Side-chain edits in a minibinder against a Clytia fibrinogen-domain protein

The starting design was an 83-residue minibinder modelled against a fibrinogen C-terminal domain-containing protein from Clytia hemisphaerica. Its first and third strands paired with the target's backbone, and its second helix lay across a largely aromatic and aliphatic surface.

Target sequence, possibly one domain of the protein: MKWCFNLKSCQEVYDRSYLKSGEGWYEINVEGVMIRQLCKIYDGKGWTVFQKRLNPLKYQFHEKNWQQYTDGFKESDEDFWLGLTTLNLMTRSKENELTIGALQENGDW

Starting design: SDDDDDDGKRKKLILMLSKKGDEESKLLEGKDENGNVERETFKVKDMTEDSFDKVEEFMGKYTPDKEYNEKVMIALKELFKKN

The two are predicted to dock like this:
């Protein structure tokens, strides 16, 4: 069975993959619910990317209603919001670390 | 402004969460050699009103979408500012 079987978090992607960096979409078992998450391996950790806006002039996130913020929405792999239902499941029982990041001008994140 | 140079610079915002962080990860972050990355890291358990003010300020720099930023701040406070 592949090391990515029954992953419970993006941290397990880091722990089980031996990757030092990179990002990818994985099926994550969040409290029994299988949810595709973008996992970023960065700085010795596996991070769940729960919001990404790389094309803010193209997609108008402010037009989404609260049900959409609750359920999550994905305009593309580069512009999405994971969803409050999923985030609540992920955060209710454990300590977490939040990172916010921005890319300005020429770089990729 | 339509003729402004700002359209030539794409500002990008990414929010990400680790289930349990190693605080010393900031030491290993290193700057992206592409040069223009800004990051802020917070331990959720240590967040204060000042922390959320800093998050909101950070978002304002990278998304000019005030209505969106307000919704995100409501969401972040609901998620991480526990009773």
């Amino acid at each position: 069975m592949k090391w990515c079987f029954n992953l419970k978090s993006c941290q397990e992607v880091y722990d089980r993959s031996y990757l030092k960096s990179g990002e990818g979409w994985y099926e994550i078992n969040v409290e029994g619910v299988m949810i595709r998450q973008l996992c970023k391996i960065y700085d010795g950790k596996g991070w769940t990317v729960f919001q990404k806006r790389l094309n803010p002039l193209k997609y108008q996130f402010h037009e989404k209603n609260w049900q959409q913020y609750t359920d999550g929405f994905k305009e593309s792999d580069e512009d999405f919001w994971l969803g409050l239902t999923t985030l609540n499941l992920m955060t209710r029982s454990k300590e977490n670390e939040l990172t916010i990041g921005a890319l300005q001008e020429n770089g990729d994140w | 402004s339509d003729d402004d140079d700002d359209d030539g610079k794409r500002k990008k915002l990414i929010l990400m969460l680790s289930k349990k962080g190693d605080e010393e990860s900031k030491l290993l972050e290193g700057k992206d050699e592409n040069g223009n990355v800004e990051r802020e890291t917070f331990k959720v358990k240590d967040m204060t009103e000042d922390s959320f003010d800093k998050v909101e300020e950070f978002m304002g720099k990278y998304t000019p979408d005030k209505e969106y930023n307000e919704k995100v701040m409501i969401a972040l406070k609901e998620l991480f500012k526990k009773n």

All structures and effects on binding were computed, not measured. Each design was made from the template, the best design up to that point, and compared with it. Edits were carried forward only where stated. Edited residues are always the binder's, and the residues they touched are the target's.

1. Lysine 9 was changed to arginine and lysine 71 to alanine. Lys9 had grazed Glu105, while Lys71, in the second helix, had hydrogen-bonded to the backbone of His62 and Lys64 and rested against Trp66 and Tyr69. The design was predicted to bind worse. Arg9 brushed Pro56, and Ala71 kept only Tyr69, so the lost hydrogen bonds may have contributed.

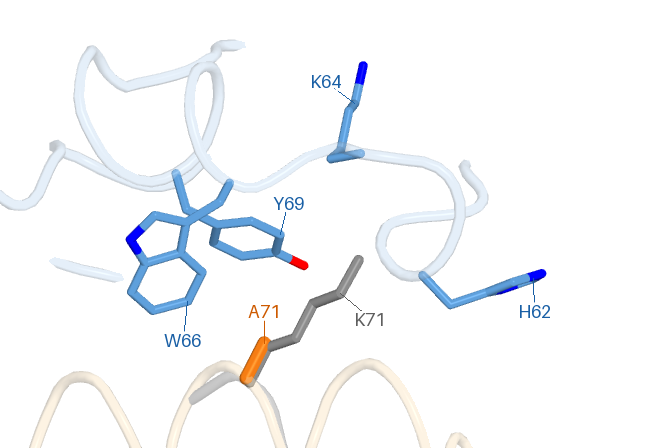
Lysine 71 to alanine, with the old side chain gray, the new one orange, and target His62, Lys64, Trp66 and Tyr69 blue. Only one of the repeated predictions is pictured each time, with dashes for its possible hydrogen bonds; the description keeps to bonds found in a majority of the models.

2. Phenylalanine 58 became proline and leucine 76 became tyrosine. Phe58, in the first helix, had covered Ile100, Gly101 and Ala102; Leu76, in the second, had met Phe50. The pair was predicted to destabilize the complex severely. No reliable pose emerged, but proline could have broken its helix, or tyrosine could have been too bulky.

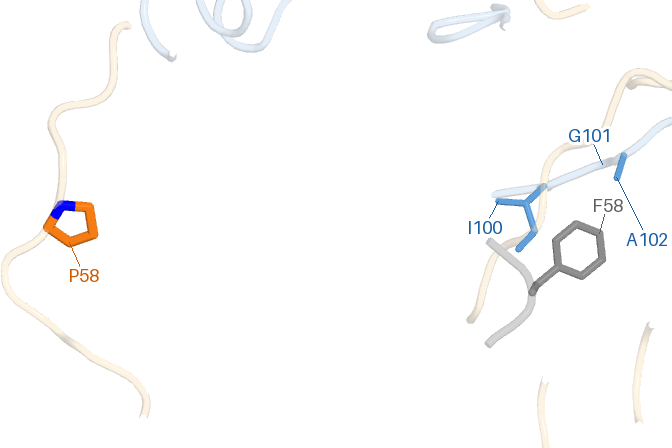
Phenylalanine 58 to proline, laid onto the earlier pose beside target Ile100, Gly101 and Ala102.

3. The edits were glutamate 24 to glutamine and alanine 75 to methionine. Glu24, in the second strand, had lacked a steady partner, and helical Ala75 had touched Trp81 and Leu84. Predicted binding was about the same. Gln24 skimmed Glu97 and Met75 added Tyr69, without evident benefit.

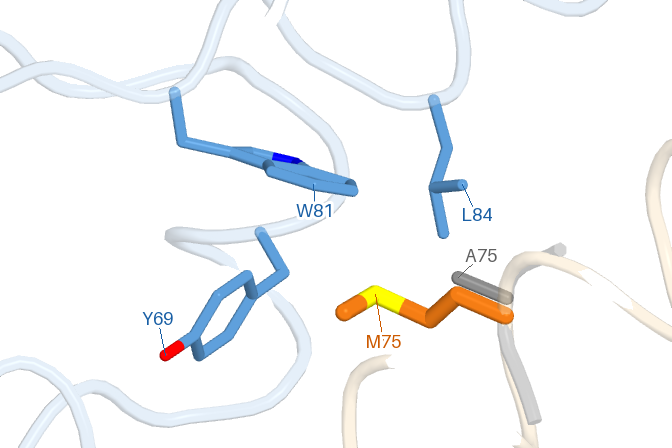
Alanine 75 to methionine, with target Tyr69, Trp81 and Leu84.

4. Isoleucine 14 to glutamate was paired with alanine 75 to methionine. Ile14, in the first strand, had touched Lys52, Leu54 and Trp109 and paired with the backbone of Gly101; Ala75 had met Trp81 and Leu84. This design was predicted to bind better and became the template. Glu14 formed salt bridges with Lys40 and Lys52, despite the target's nearby Glu23, and Met75 added Trp66 and Tyr69. Since methionine had brought no gain in design 3, charge pairing seemed the likelier cause, though neither edit was tested alone.

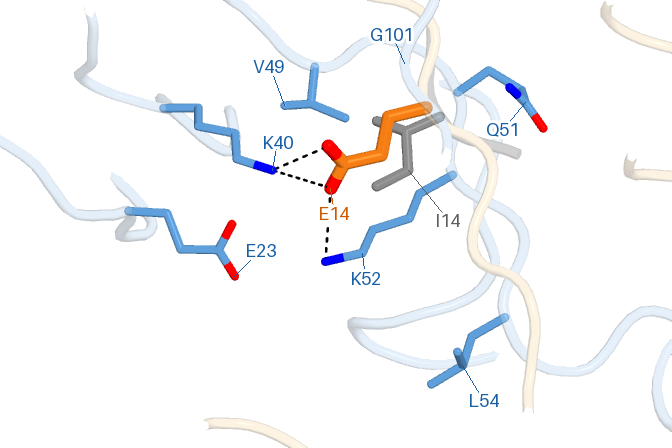
Isoleucine 14 to glutamate, with target Glu23, Lys40, Val49, Lys52 and Leu54.

5. Lysine 20 was changed to phenylalanine and tyrosine 68 to isoleucine. Lys20 had touched Gln11, while Tyr68, in the second helix, had hydrogen-bonded to Gln51 amid Arg53, Phe61, His62 and Tyr69. Much worse binding was predicted. Phe20 still met Gln11, but Ile68 retained only Phe61 and His62, suggesting that a short aliphatic group could not replace the polar ring.

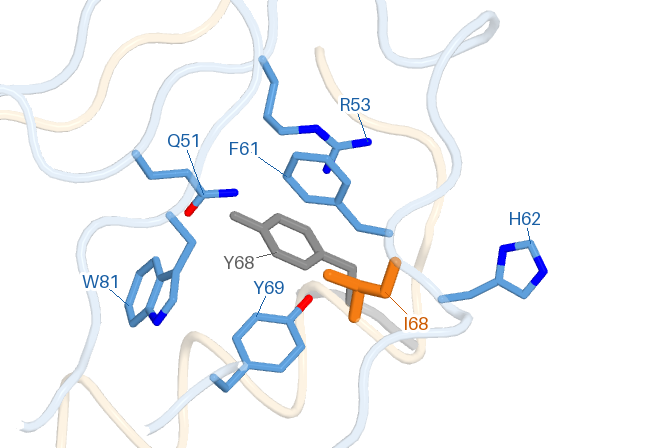
Tyrosine 68 to isoleucine, among target Gln51, Arg53, Phe61, His62 and Tyr69.

6. Lysine 11, a loop residue against Gln104, became leucine, and phenylalanine 80, a helix residue against Leu98, became tyrosine. Together they were predicted to destabilize the complex greatly. Leu11 made only glancing contacts and Tyr80 had no stable partner. The added hydroxyl may have suited a nonpolar site poorly, but either edit could have been responsible.

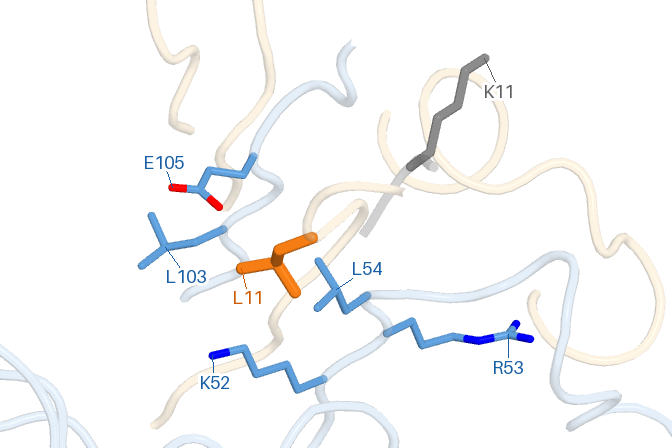
Lysine 11 to leucine, with the old binder laid onto the new pose near target Arg53, Leu54, Leu103 and Glu105.

7. Aspartate 65 to asparagine came with lysine 71 to aspartate. Asp65, in a loop, had hydrogen-bonded to His62; Lys71 had bonded to the backbone of His62 and Lys64 and touched Trp66 and Tyr69. The result was predicted to bind worse. Asn65 preserved its contacts, whereas Asp71 held none. As in design 1, a short side chain at position 71 probably lacked the reach.

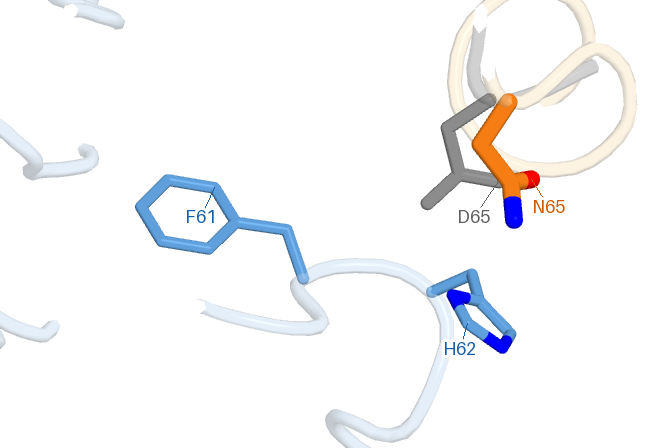
Aspartate 65 to asparagine, beside target Phe61 and His62.

8. In the second strand, glutamate 24 became glutamine and lysine 26 became phenylalanine. Neither had held a steady contact. The edits were predicted to stabilize the complex greatly, and both entered the template. The pose shifted: Gln24 hydrogen-bonded to the backbone of Thr91, Phe26 met Phe50, and the binder's Ser18 gained bonds to the target's Gln11 and Gly46. Removing charges near a hydrophobic patch may have let the strand settle.

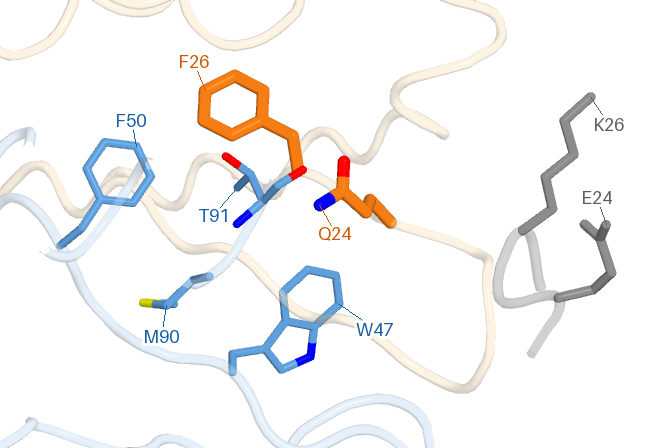
Glutamate 24 to glutamine and lysine 26 to phenylalanine, with the old binder laid onto the new pose near target Trp47, Phe50, Met90 and Thr91.

9. Glutamate 14 was shortened to aspartate, and threonine 41 became isoleucine. Glu14 had bridged Lys40 and Lys52, and Thr41 had grazed Trp47. The prediction hardly moved. Asp14 kept both salt bridges and Ile41 stayed peripheral, so charge appeared to matter more than length at position 14.

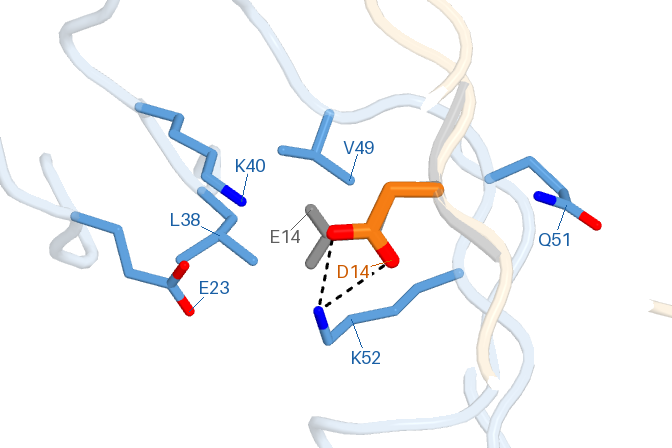
Glutamate 14 to aspartate, with target Glu23, Lys40, Val49 and Lys52.

10. Arginine 39 to isoleucine was combined with threonine 63 to aspartate. Arg39, in the third strand, had leaned on Tyr42, and loop residue Thr63 on Arg53. The complex was predicted to be about as stable. Both contacts survived, and Asp63 added a salt bridge with Arg53, perhaps offset by the cost of shedding water.

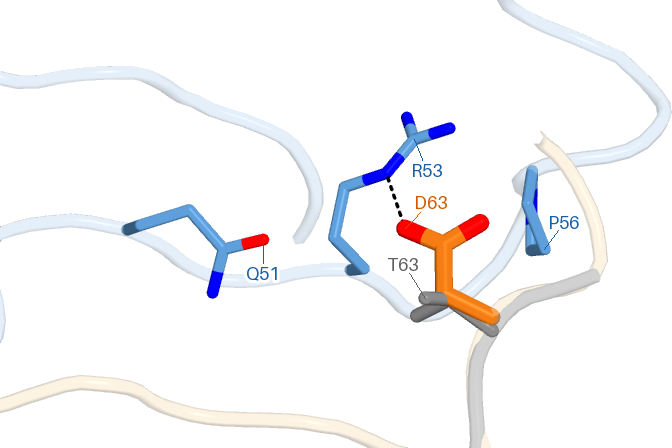
Threonine 63 to aspartate, near target Gln51, Arg53 and Pro56.

11. Serine 18 became glutamine and glutamate 67 became aspartate. Ser18, in the first strand, had hydrogen-bonded to Gln11 and the backbone of Gly46, and Glu67 had touched His62. No clear change in binding was predicted. Gln18 lost the Gly46 bond but kept Gln11, and Asp67 still reached His62, which apparently sufficed.

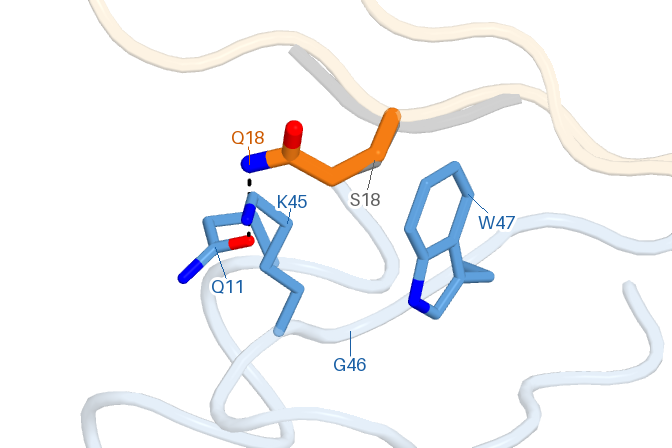
Serine 18 to glutamine, with target Gln11, Lys45, Gly46 and Trp47.

12. The edits were leucine 17 to tyrosine and asparagine 83 to serine. Leu17 had paired with the backbone of Thr48 and touched Phe50; terminal Asn83 had only brushed the target. The design was predicted to bind about as well. Tyr17 added Met90 and Thr91, including a bond to the Met90 backbone, while Ser83 lay free. The contacts did not explain the lack of gain.

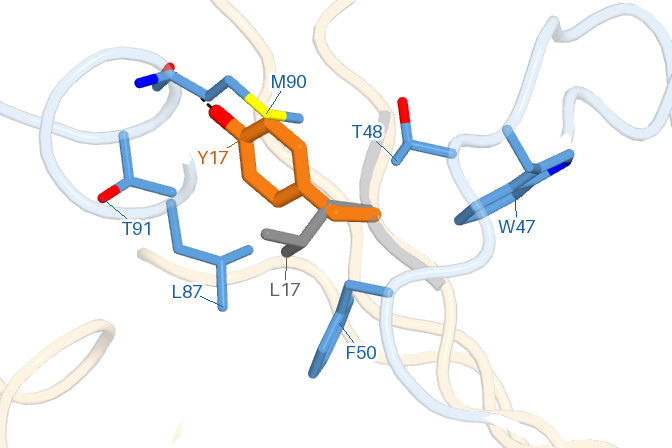
Leucine 17 to tyrosine, with target Thr48, Phe50, Met90 and Thr91.

13. Serine 18 was changed to asparagine and tyrosine 68 to histidine. Ser18 had bonded to Gln11 and Gly46, and Tyr68 to Gln51 within its aromatic surroundings. Predicted stability stayed level. Asn18 kept both bonds, and His68 lost Arg53 but bonded to Gln51 and Tyr69. Read with design 5, this suggested that position 68 needed a ring able to hydrogen-bond.

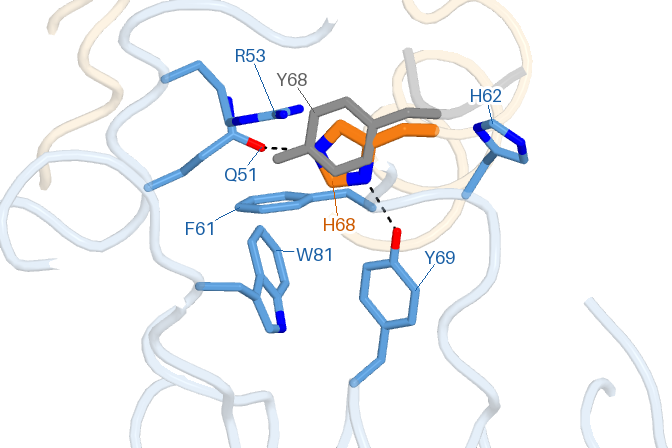
Tyrosine 68 to histidine, among target Gln51, Arg53, Phe61, His62 and Tyr69.

14. Glutamine 24, which had bonded to Thr91, became serine, and phenylalanine 26, which had rested on Phe50, became alanine. Binding was predicted to remain much the same. Both contacts vanished, and Ala26 merely grazed Trp47. The gain in design 8 may therefore have owed more to removing the original charged residues than to these contacts.

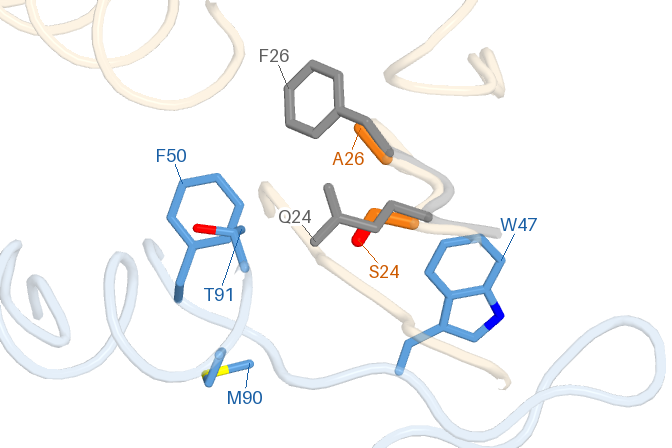
Glutamine 24 to serine and phenylalanine 26 to alanine, with target Trp47, Phe50, Met90 and Thr91.

15. In the second helix, leucine 76 became alanine and leucine 79 became glycine. They had contacted Phe50 and Leu87, respectively. This pair was predicted to destabilize the complex. Ala76 lost steady contact and Gly79 only skimmed Thr99. Lost hydrophobic packing was a likely cause, and glycine may also have loosened the helix.

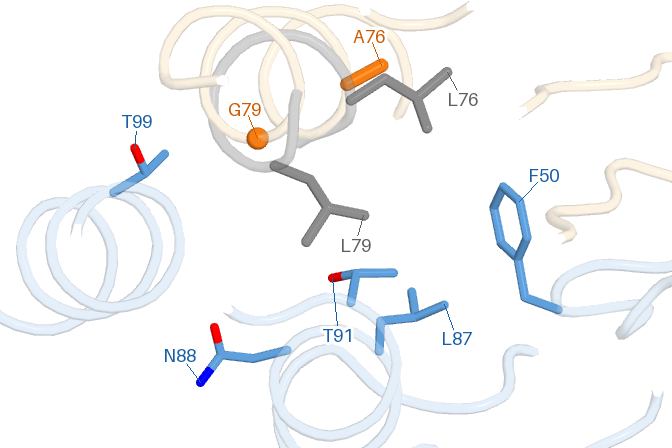
Leucine 76 to alanine and leucine 79 to glycine, with target Phe50, Leu87 and Thr99.

16. Leucine 13 to asparagine accompanied leucine 17 to isoleucine. These first-strand residues had paired with the backbone of Arg53 and Thr48, respectively. The predicted effect was neutral. Asn13 added a hydrogen bond to Gln51, and Ile17 touched Met90 as well as Phe50. The backbone pairing persisted, which probably explained the tolerance.

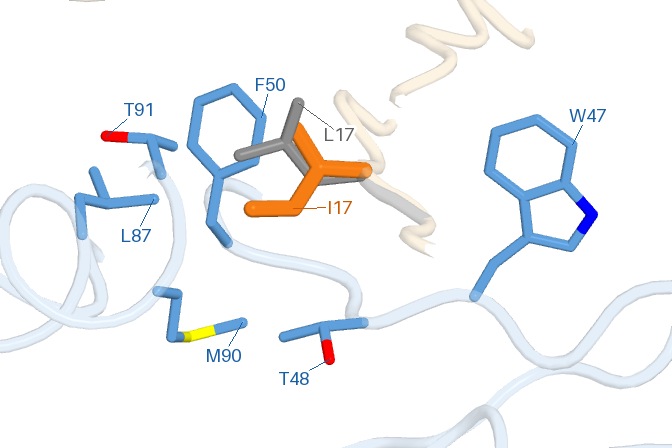
Leucine 17 to isoleucine, with target Thr48, Phe50 and Met90.

17. Phenylalanine 26 became glutamate and arginine 39 became asparagine. Phe26 had lain against Phe50, and Arg39 against Tyr42. The design was predicted to bind far worse. In a shifted pose, Glu26 had no steady partner and Asn39 made only faint contacts. Charge at position 26 may again have been unfavorable, although the edit at 39 could have contributed.

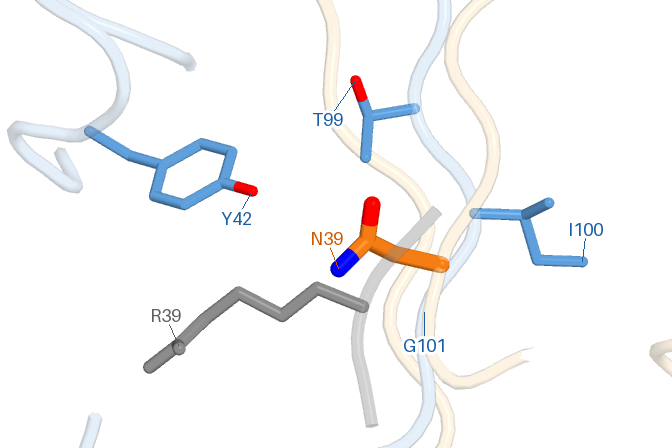
Arginine 39 to asparagine, near target Tyr42, Thr99, Ile100 and Gly101.

18. Arginine 10 was changed to histidine and phenylalanine 26 to leucine. Loop residue Arg10 had touched Leu54 and bonded to Asn55, and Phe26 had met Phe50. Modelled binding was essentially unchanged. His10 only brushed those partners, while Leu26 kept Phe50. The arginine thus seemed dispensable, and another uncharged residue was tolerated at 26.

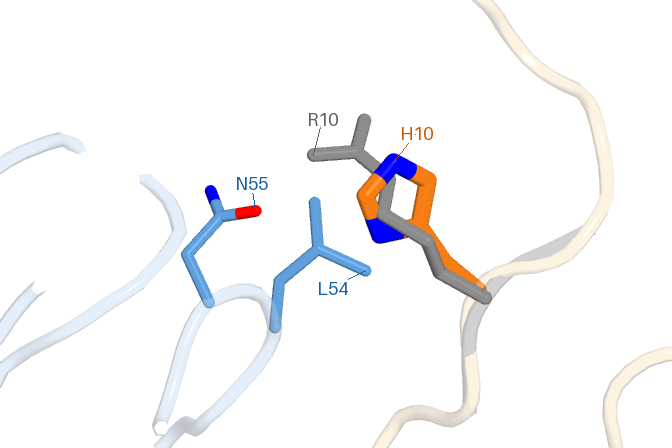
Arginine 10 to histidine, beside target Leu54 and Asn55.

19. Arginine 10 and leucine 15 were both changed to glutamine. Arg10 had contacted Leu54 and Asn55, while Leu15 had held Phe50 and Gln51 through both backbone bonds and packing. The edits were predicted to destabilize the complex sharply. The pose moved, and neither glutamine kept a steady contact. Given the tolerance at position 10 in design 18, losing the first strand's hydrophobic Leu15 was the likelier cause.

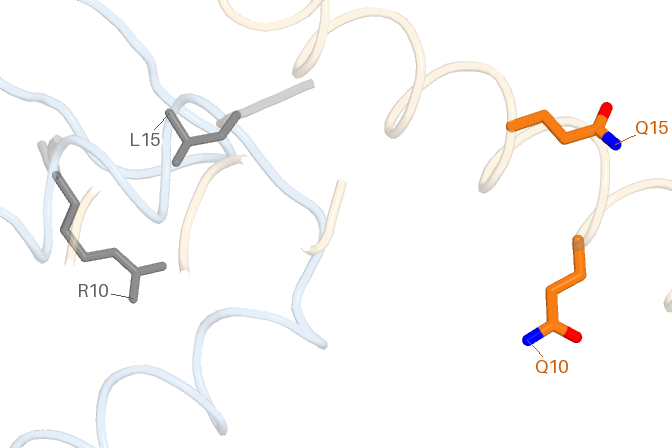
Leucine 15 to glutamine and arginine 10 to glutamine, with the old binder laid onto the new pose.

Design 8 was the best overall and was predicted to bind far better than the start, with a confidently modelled interface. It carried isoleucine 14 to glutamate, glutamate 24 to glutamine, lysine 26 to phenylalanine and alanine 75 to methionine.

Final design: SDDDDDDGKRKKLELMLSKKGDEQSFLLEGKDENGNVERETFKVKDMTEDSFDKVEEFMGKYTPDKEYNEKVMIMLKELFKKN

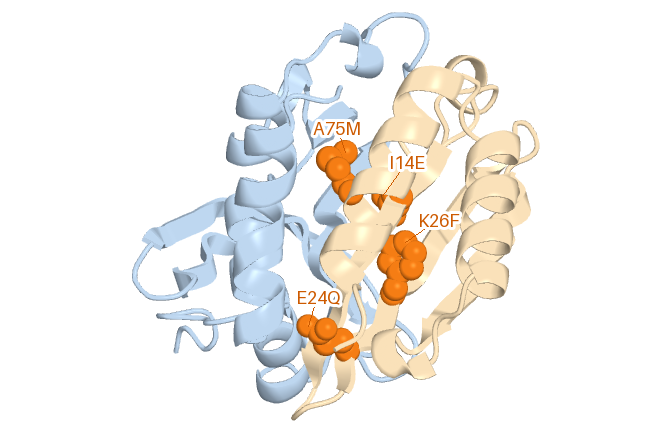
The whole final complex, with the target pale blue, the binder pale orange and side chains that differ from the start as orange spheres.

The predictions favored a binder whose first strand paired with the target's backbone between Thr48 and Arg53, with an acidic residue at position 14 facing the target's Lys40 and Lys52, and hydrophobic side chains at 15 and 17 against its Phe50. In the binder's second helix, they favored a hydrogen-bonding ring at 68, lysine at 71 and nonpolar residues at 75, 76, 79 and 80. In its second strand, uncharged residues at 24 and 26 appeared to matter more than size.

Because edits came in pairs, individual penalties remained inferences. The predictions disfavored designs with charge at binder position 26, a polar residue at 15, proline in the first helix, or shortened side chains along the second helix's contact face. Extra polar contacts at 13, 17 or 63 brought no predicted gain.